# Reading a nanobody interface one substitution at a time

The target is the ArnR1-like winged helix-turn-helix domain-containing protein from Thermoplasmata.

Target sequence: MADHHVMEKPDLYVVSRLLDRLWRQNGPMLKTRLQVASNINYDVFKKYLVWMTEHGLVRIEDSDDGHERVVLTQKGEQAYAKLINWINEVIHNRAPT

Starting nanobody, numbered sequentially from its first residue: DVQLVESGGGLVQAGGSLRLSCAASGFTFSDSTMYWGRQAPGKGREWVSGIFPEGNITAYASSVKGRFTISRDNAKNTLYLQMNNLKPEDTALYYCVKRDYYYDDYTGKEKQIDYWGQGTQVTVSS

Co-folded model of the target and the binder:
């Protein structure tokens, strides 16, 4: 129980980047490929993956080849869209649409 | 009923350009995330590009990034793919895709379901 108190306030840019990589992938993404594509060290990546799984943003699937894959959920896609829309409105100083 | 009708394919020389269109009906197009997919002969389906409802967020497969541009016109319920600097490996049947999600009572899990059009053939000669 001790370790999940460490991830109570995740960096939303990290969450957004992980969701972005999954959104740009057709179907399940190899866990190792996601970690490399997100440019996050392994220990940090594991903590975010646990947090995102607990909050229903992604699922972990075993496949016939013995490798784990990460799958974006509908909740995860919707969270990604909200995060990106907020960034566009705030960072780009544009009127909401 | 969801309907997706692609057009604009054809035969083109390597280095050439094509613009694909997809006329959409039977759902609220302006609320939907849309994709282009493709299937080369003897191969599985490949995701090519995606676009969010507002058109401000796009993504591309690495094999087409910098050459292909996805766009949408929500007033016309139409999705587009501008394809430049075409290569023989781009030869495929290109599909307009609407991705949806539903709860599958039999498995007790959320399932992703894709609605695919009939496709438009793109053939790139060397």
């Amino acid at each position: 129980m001790a370790d999940h108190h460490v991830m109570e306030k995740p960096d939303l840019y990290v969450v957004s980047r992980l969701l972005d990589r999954l959104w740009r992938q057709n179907g399940p993404m190899l866990k190792t490929r996601l970690q490399v594509a997100s440019n996050i060290n392994y220990d940090v990546f594991k903590k975010y993956l646990v947090w995102m799984t607990e909050h229903g943003l992604v699922r972990i699937e075993d496949s016939d080849d013995g490798h784990e894959r990460v799958v974006l959920t509908q909740k995860g896609e919707q969270a990604y869209a909200k995060l990106i829309n907020w960034i566009n409105e705030v960072i780009h100083n544009r009127a909401p649409t | 009923d969801v309907q997706l009708v692609e057009s604009g394919g054809g035969l083109v020389q390597a280095g050439g350009s094509l613009r694909l269109s997809c006329a959409a009906s039977g759902f609220t197009f302006s609320d939907s995330t849309m994709y282009w997919g493709r299937q080369a002969p003897g191969k599985g389906r490949e995701w090519v590009s995606g676009i969010f409802p507002e058109g401000n967020i796009t993504a591309y497969a690495s094999s087409v990034k910098g050459r292909f541009t996805i766009s949408r016109d929500n007033a016309k319920n139409t999705l587009y793919l501008q394809m430049n600097n075409l290569k023989p490996e781009d030869t495929a049947l290109y599909y307009c895709v609407k991705r949806d999600y539903y709860y599958d009572d039999y498995t007790g899990k959320e399932k992703q379901i894709d609605y695919w059009g009939q496709g438009t053939q793109v053939t790139v000669s060397s």

Structures and outcomes here are all computed, not measured: the effect of each substitution is inferred from how favorably a structure prediction model scores the interface.

## Trial 1: tyrosine 35 to glutamate

The substitution of tyrosine 35 to glutamate, in CDR1, is predicted to be destabilizing for binding, so the parent stays as it was. In the parent, the binder's Tyr35 makes only light contact with the target's Trp23 and Glu77. With Glu35, the model no longer settles on a placement it trusts, so there are no new contacts to compare. A likely reason is charge: glutamate brings a negative group close to the target's own acidic Glu77.

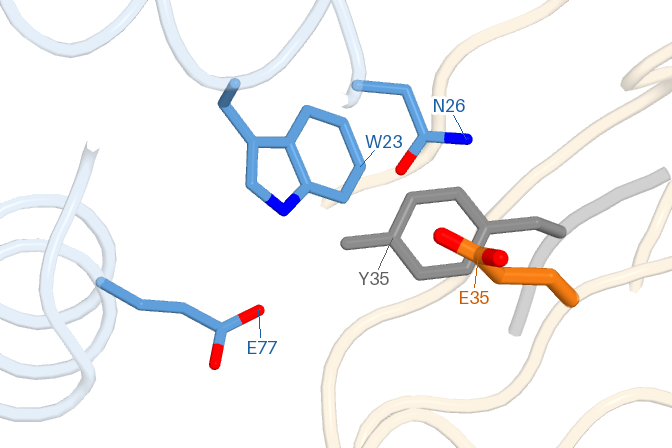
Binder residue 35 changed from tyrosine to glutamate, old side chain gray and new one orange, with the target's Trp23, Asn26 and Glu77 in blue. Only one of the repeated predictions is pictured each time, with dashes for its possible hydrogen bonds; the text follows the consensus of the predictions, so the two can differ.

## Trial 2: arginine 99 to asparagine

Carrying arginine 99 to asparagine, in CDR3, the binder is predicted to be impaired in binding relative to the parent, which is kept. The parent's Arg99 forms a hydrogen bond with the target's Asn26. Asparagine is also polar, but it is shorter and uncharged, and the model finds no reliable arrangement for the variant. Perhaps polarity alone is not enough here, and the length and positive charge of arginine matter too.

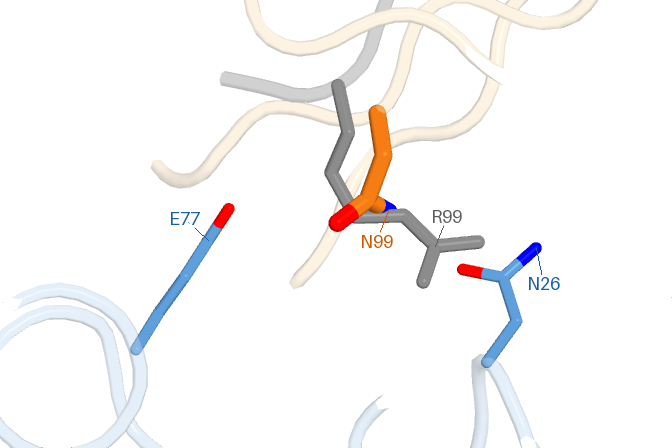
Binder residue 99 changed from arginine to asparagine, near the target's Asn26 and Glu77.

## Trial 3: glutamate 110 to arginine

The model suggests that glutamate 110 to arginine leaves affinity for the target lower than before, and the parent does not change. Glu110 sits in CDR3, where its side chain hydrogen-bonds to the backbone of the target's Gln74 and also rests against that residue. Arginine reverses the charge, and the predicted complex loses its definition. The loss probably reflects the missing acidic group, which had made the hydrogen bond.

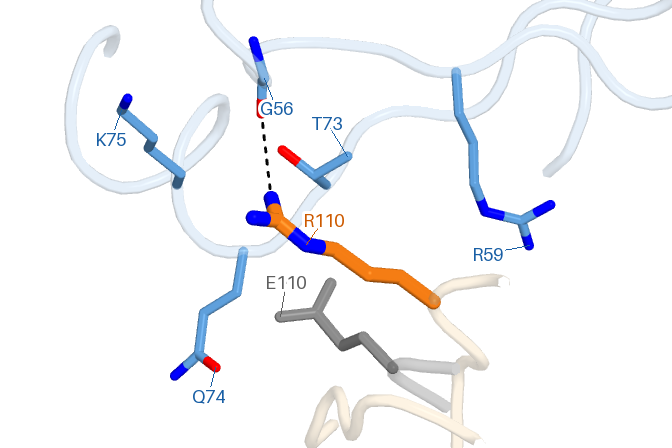
Binder residue 110 changed from glutamate to arginine, with the target's Gly56, Arg59, Thr73, Gln74 and Lys75.

## Trial 4: glutamate 110 to leucine

This substitution, glutamate 110 to leucine, is also predicted to be destabilizing for binding, and the parent remains in place. The position and the parent's contacts are those of the previous trial: a hydrogen bond to the backbone of the target's Gln74, plus packing on the same residue. Leucine has no charge and cannot form a side-chain hydrogen bond. Again the model offers no dependable pose, which fits the idea that the acidic group itself is useful here.

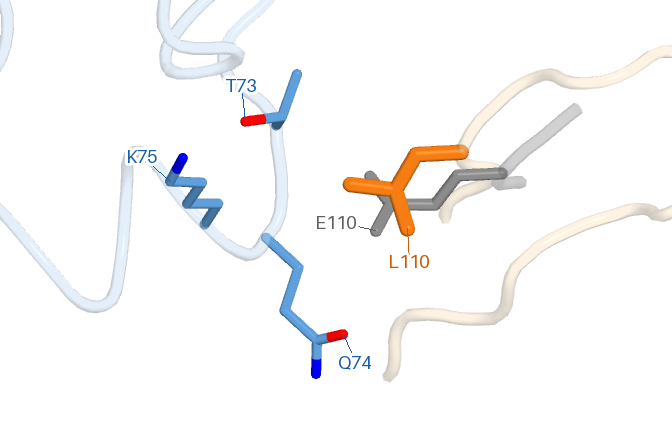
Binder residue 110 changed from glutamate to leucine, the variant laid onto the earlier design's pose, with the target's Thr73, Gln74 and Lys75.

## Trial 5: asparagine 56 to serine

Carrying asparagine 56 to serine, in CDR2, the binder is predicted to be essentially unchanged in binding relative to the parent, so the substitution is not carried forward. Asn56 lightly touches the target's Asn85 and Asn88; the smaller Ser56 keeps only a slight contact with Asn85. Elsewhere, the binder's Gln112 gains a hydrogen bond to the backbone of the target's Leu72. With so little contact at stake, a small effect is unsurprising.

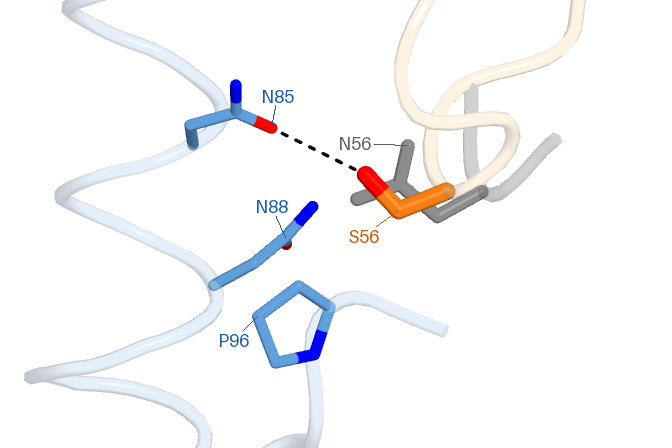
Binder residue 56 changed from asparagine to serine, near the target's Asn85, Asn88 and Pro96.

## Trial 6: tyrosine 101 to arginine

The model suggests that tyrosine 101 to arginine leaves affinity for the target lower than before, and the parent is retained. Tyr101, in CDR3, packs against the target's Thr73 and Gln74. Arginine is long enough to reach a similar distance, but it replaces a flat aromatic ring with a flexible charged chain, and the model cannot place the variant with confidence. The lost aromatic surface is a plausible cause.

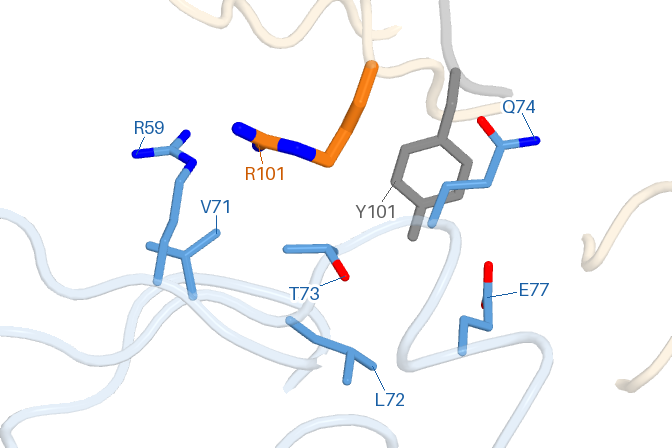
Binder residue 101 changed from tyrosine to arginine, with the target's Arg59, Val71, Leu72, Thr73, Gln74 and Glu77.

## Trial 7: asparagine 56 to histidine

The substitution of asparagine 56 to histidine is predicted to be roughly neutral for binding, and the parent stays. This is the CDR2 position of the serine trial. Histidine turns the light contact with the target's Asn85 into a hydrogen bond, and the binder's Ile57 now packs on Tyr80. Against that, the binder's Thr33 no longer packs on Trp23. These gains and losses may offset one another.

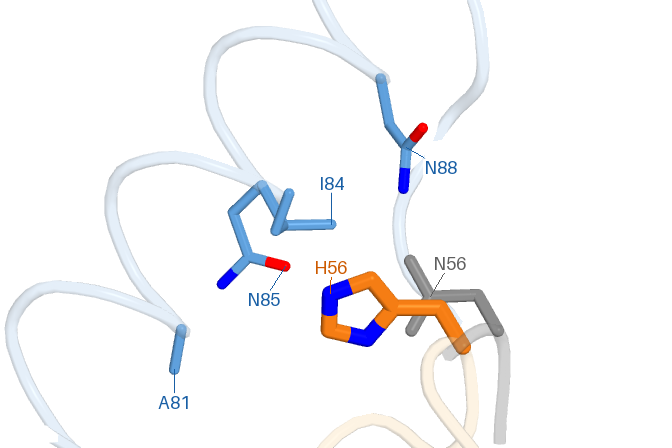
Binder residue 56 changed from asparagine to histidine, with the target's Ala81, Ile84, Asn85 and Asn88.

## Trial 8: asparagine 56 to aspartate

Carrying asparagine 56 to aspartate, the binder is predicted to be about the same in binding as the parent, which is kept. Asp56 touches the target's Asn85 and Thr97 only lightly. The neighboring Glu54 of the binder gains packing on Thr97, while Thr33 again loses its packing on Trp23. Even a negative charge makes little predicted difference here, as might be expected of a side chain with so little contact.

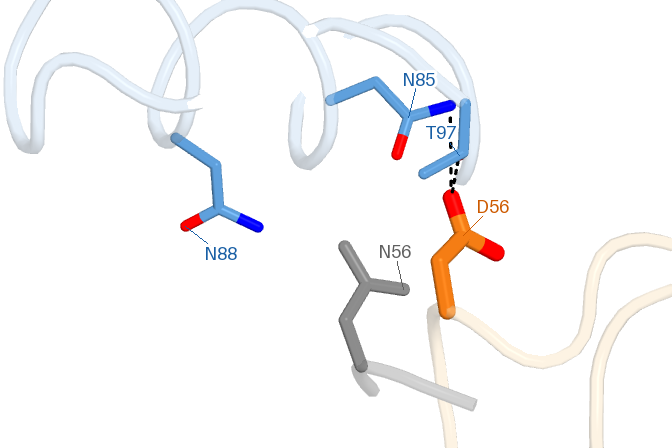
Binder residue 56 changed from asparagine to aspartate, with the target's Asn85, Asn88 and Thr97.

## Trial 9: alanine 59 to aspartate

The model suggests that alanine 59 to aspartate leaves affinity for the target lower than before, so the parent is unchanged. Ala59, at the end of CDR2, packs its small side chain on the target's Trp23 and Arg24. Aspartate might have been expected to suit Arg24, yet no trustworthy pose emerges. One possible reason is that a larger, charged group fits poorly beside the broad, mostly nonpolar Trp23.

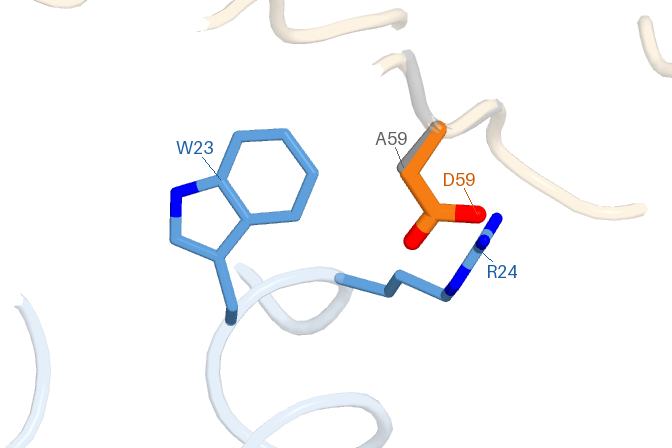
Binder residue 59 changed from alanine to aspartate, the variant laid onto the earlier design's pose, with the target's Trp23 and Arg24.

## Trial 10: tyrosine 35 to histidine

The substitution of tyrosine 35 to histidine is predicted to be strongly stabilizing for binding, and the variant becomes the new parent. Where Tyr35 made only light contact, His35 packs on the target's Trp23. Nearby, the binder's Trp47 gains packing on Gln25, and Arg99 gains a hydrogen bond to the backbone of Trp23. One less welcome change brings the binder's Lys109 close to the target's Arg59, which has the same charge. Histidine's smaller aromatic ring may simply fit better against Trp23.

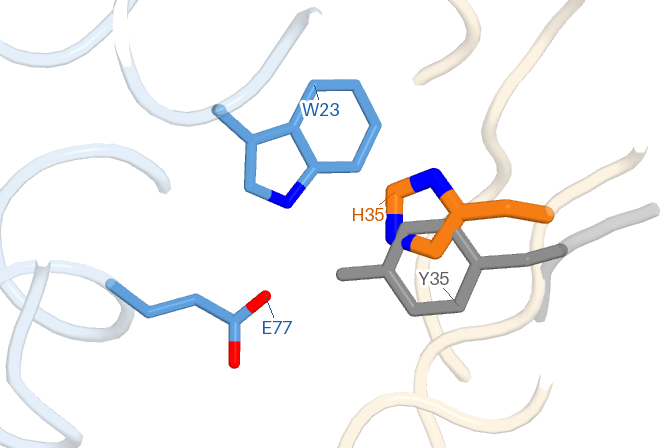
Binder residue 35 changed from tyrosine to histidine, beside the target's Trp23 and Glu77.

## Trial 11: aspartate 114 to glutamine

Carrying aspartate 114 to glutamine, in CDR3, the binder is predicted to be improved in binding relative to the parent, and it takes the parent's place. Asp114 only grazed the target's Asn26 and Gly27, whereas Gln114 packs on Asn26, perhaps because its side chain is longer. Other contacts shift as well: the binder's Tyr101 gains a hydrogen bond to Glu77, Gln112 packs on Val71, and Lys109 is no longer crowded against Arg59. Contacts from Phe52 to Glu77 and from Ile57 to Ala81 are lost.

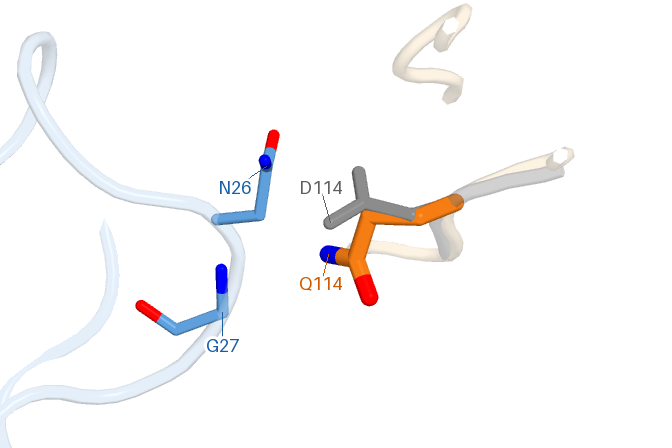
Binder residue 114 changed from aspartate to glutamine, near the target's Asn26 and Gly27.

## Trial 12: arginine 99 to tyrosine

The model suggests that arginine 99 to tyrosine leaves affinity for the target far lower than before, and the parent stands. In this parent, Arg99 hydrogen-bonds to the backbone of the target's Trp23 and Gln25 and to Asn26, and it also packs on Trp23. Tyrosine is large and can form hydrogen bonds, but it lacks the positive charge, and the model loses its confident view of the complex. Like asparagine before it, tyrosine seems unable to do arginine's several jobs.

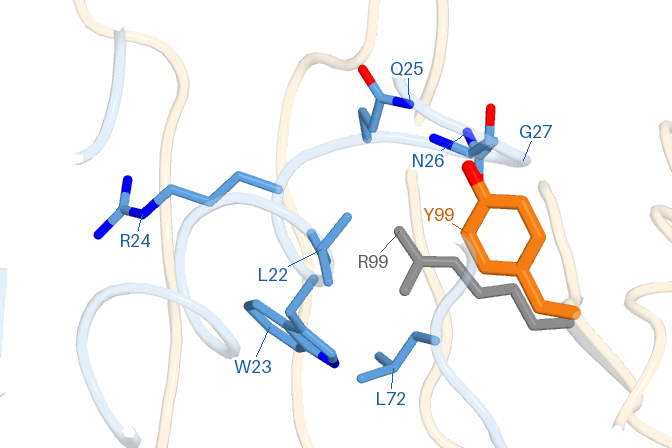
Binder residue 99 changed from arginine to tyrosine, the variant laid onto the earlier design's pose, with the target's Leu22, Trp23, Arg24, Gln25, Asn26 and Gly27, and Leu72.

## Trial 13: threonine 33 to isoleucine

The substitution of threonine 33 to isoleucine, in CDR1, is predicted to be close to neutral for binding, so it is not adopted. Thr33 packs on the target's Trp23 and hydrogen-bonds to Glu77. Ile33 packs on both residues but gives up the hydrogen bond. Meanwhile the binder's Arg99 gains a salt bridge with Glu77 and packing on Asn26, and Phe52 packs on Asn85. Added nonpolar contact may roughly repay the lost polar one.

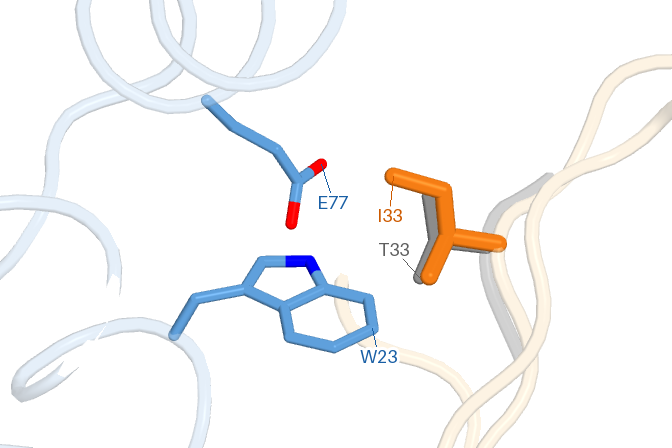
Binder residue 33 changed from threonine to isoleucine, with the target's Trp23 and Glu77.

## Trial 14: tyrosine 101 to isoleucine

Carrying tyrosine 101 to isoleucine, the binder is predicted to be severely impaired in binding relative to the parent, which is kept. Tyr101 packs on the target's Thr73, Gln74 and Glu77 and hydrogen-bonds to Glu77. Isoleucine is nonpolar and smaller, with neither the ring nor the hydroxyl group, and no convincing pose survives. Arginine also failed here in the model, so the aromatic ring is a likely part of what this position needs.

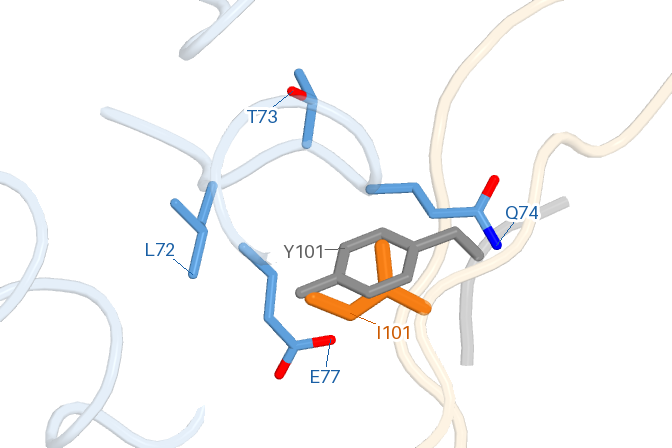
Binder residue 101 changed from tyrosine to isoleucine, with the target's Leu72, Thr73, Gln74 and Glu77.

## Trial 15: isoleucine 57 to phenylalanine

The model suggests that isoleucine 57 to phenylalanine leaves affinity for the target higher than before, and the variant becomes the parent. Ile57, in CDR2, packs on the target's Ile84 and Asn85. Phe57 keeps Ile84 and adds Trp23 and Tyr80, while its packing on Asn85 goes. The binder's Val97 and Arg99 both gain packing on Asn26. A larger aromatic side chain plausibly suits a patch that offers two aromatic residues.

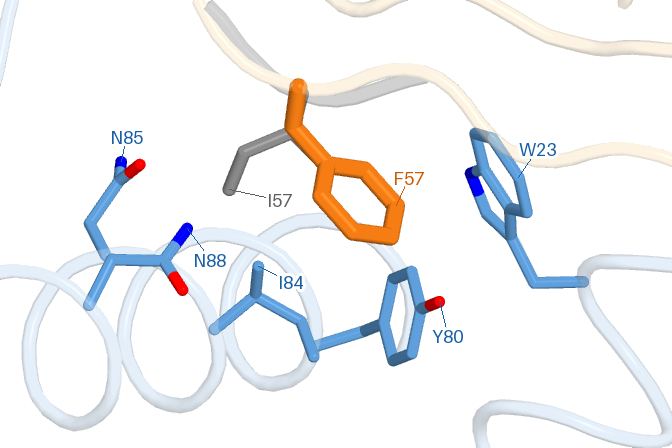
Binder residue 57 changed from isoleucine to phenylalanine, with the target's Trp23, Tyr80, Ile84, Asn85 and Asn88.

## Trial 16: threonine 33 to histidine

The substitution of threonine 33 to histidine is predicted to be stabilizing for binding, and the variant replaces the parent. In this parent, Thr33 packs on the target's Trp23. His33 instead hydrogen-bonds to Trp23 and packs on Glu77. The change has a cost: the binder's Trp47 and Phe57 no longer pack on Trp23, and Phe57 also leaves Tyr80. Histidine's mix of aromatic and polar character may outweigh those losses, though the contacts alone do not settle it.

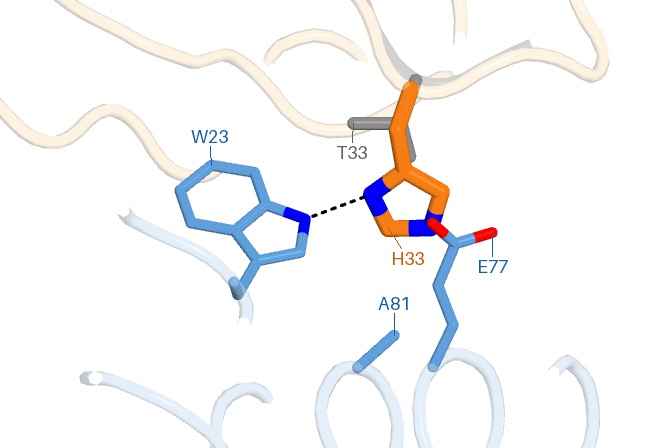
Binder residue 33 changed from threonine to histidine, with the target's Trp23, Glu77 and Ala81.

## The best design

The best design overall is the one from trial 16, which carries His33, His35, Phe57 and Gln114. It is predicted to bind far better than the starting nanobody, and the model is confident in its interface.

Best design sequence: DVQLVESGGGLVQAGGSLRLSCAASGFTFSDSHMHWGRQAPGKGREWVSGIFPEGNFTAYASSVKGRFTISRDNAKNTLYLQMNNLKPEDTALYYCVKRDYYYDDYTGKEKQIQYWGQGTQVTVSS

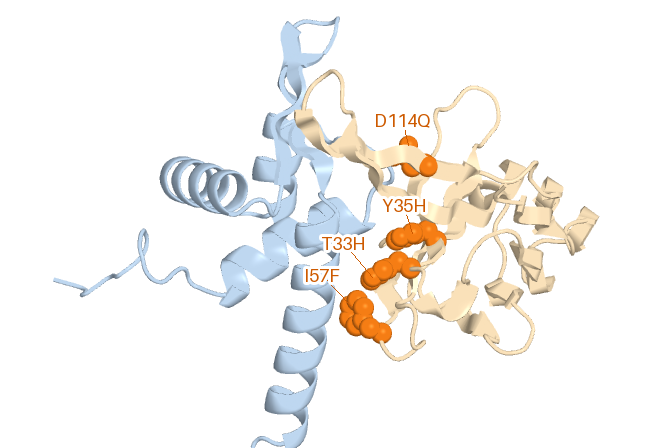
The whole final complex, target pale blue and binder pale orange, with the side chains that differ from the start shown as orange spheres.

## What this target wants from a binder

The predictions favor a binder that surrounds the target's Trp23 and Asn26 while holding the stretch from Val71 to Glu77. Three CDR3 positions look hardest to replace. Position 99 favors arginine, whose side chain hydrogen-bonds to Asn26 and to the backbone of Trp23 and Gln25; asparagine and tyrosine both fare worse. Position 101 favors tyrosine, which packs on Thr73, Gln74 and Glu77; arginine and isoleucine both do poorly. Position 110 favors glutamate, which bonds to the backbone of Gln74; neither arginine nor leucine substitutes for it.

Around Trp23, compact aromatic side chains with some polarity do well. Histidine is favored at 35, and at 33 it improves the prediction where isoleucine makes little difference, although those two were tried in different parents. Phenylalanine is favored over isoleucine at 57, but in the best design it keeps only its packing on Ile84, so its wider contacts should not be counted on. At 114, glutamine is favored over aspartate for its contact with Asn26.

Position 56 is tolerant: serine, histidine and aspartate all leave the prediction about where it was, so effort is better spent elsewhere. The predictions advise against acidic side chains at 35, near Glu77, and at 59, beside Trp23, where small alanine is the safer choice. The lesson at 59 rests on a single trial. Because contacts often shift far from the substituted residue, each explanation here remains an inference for experiment to test.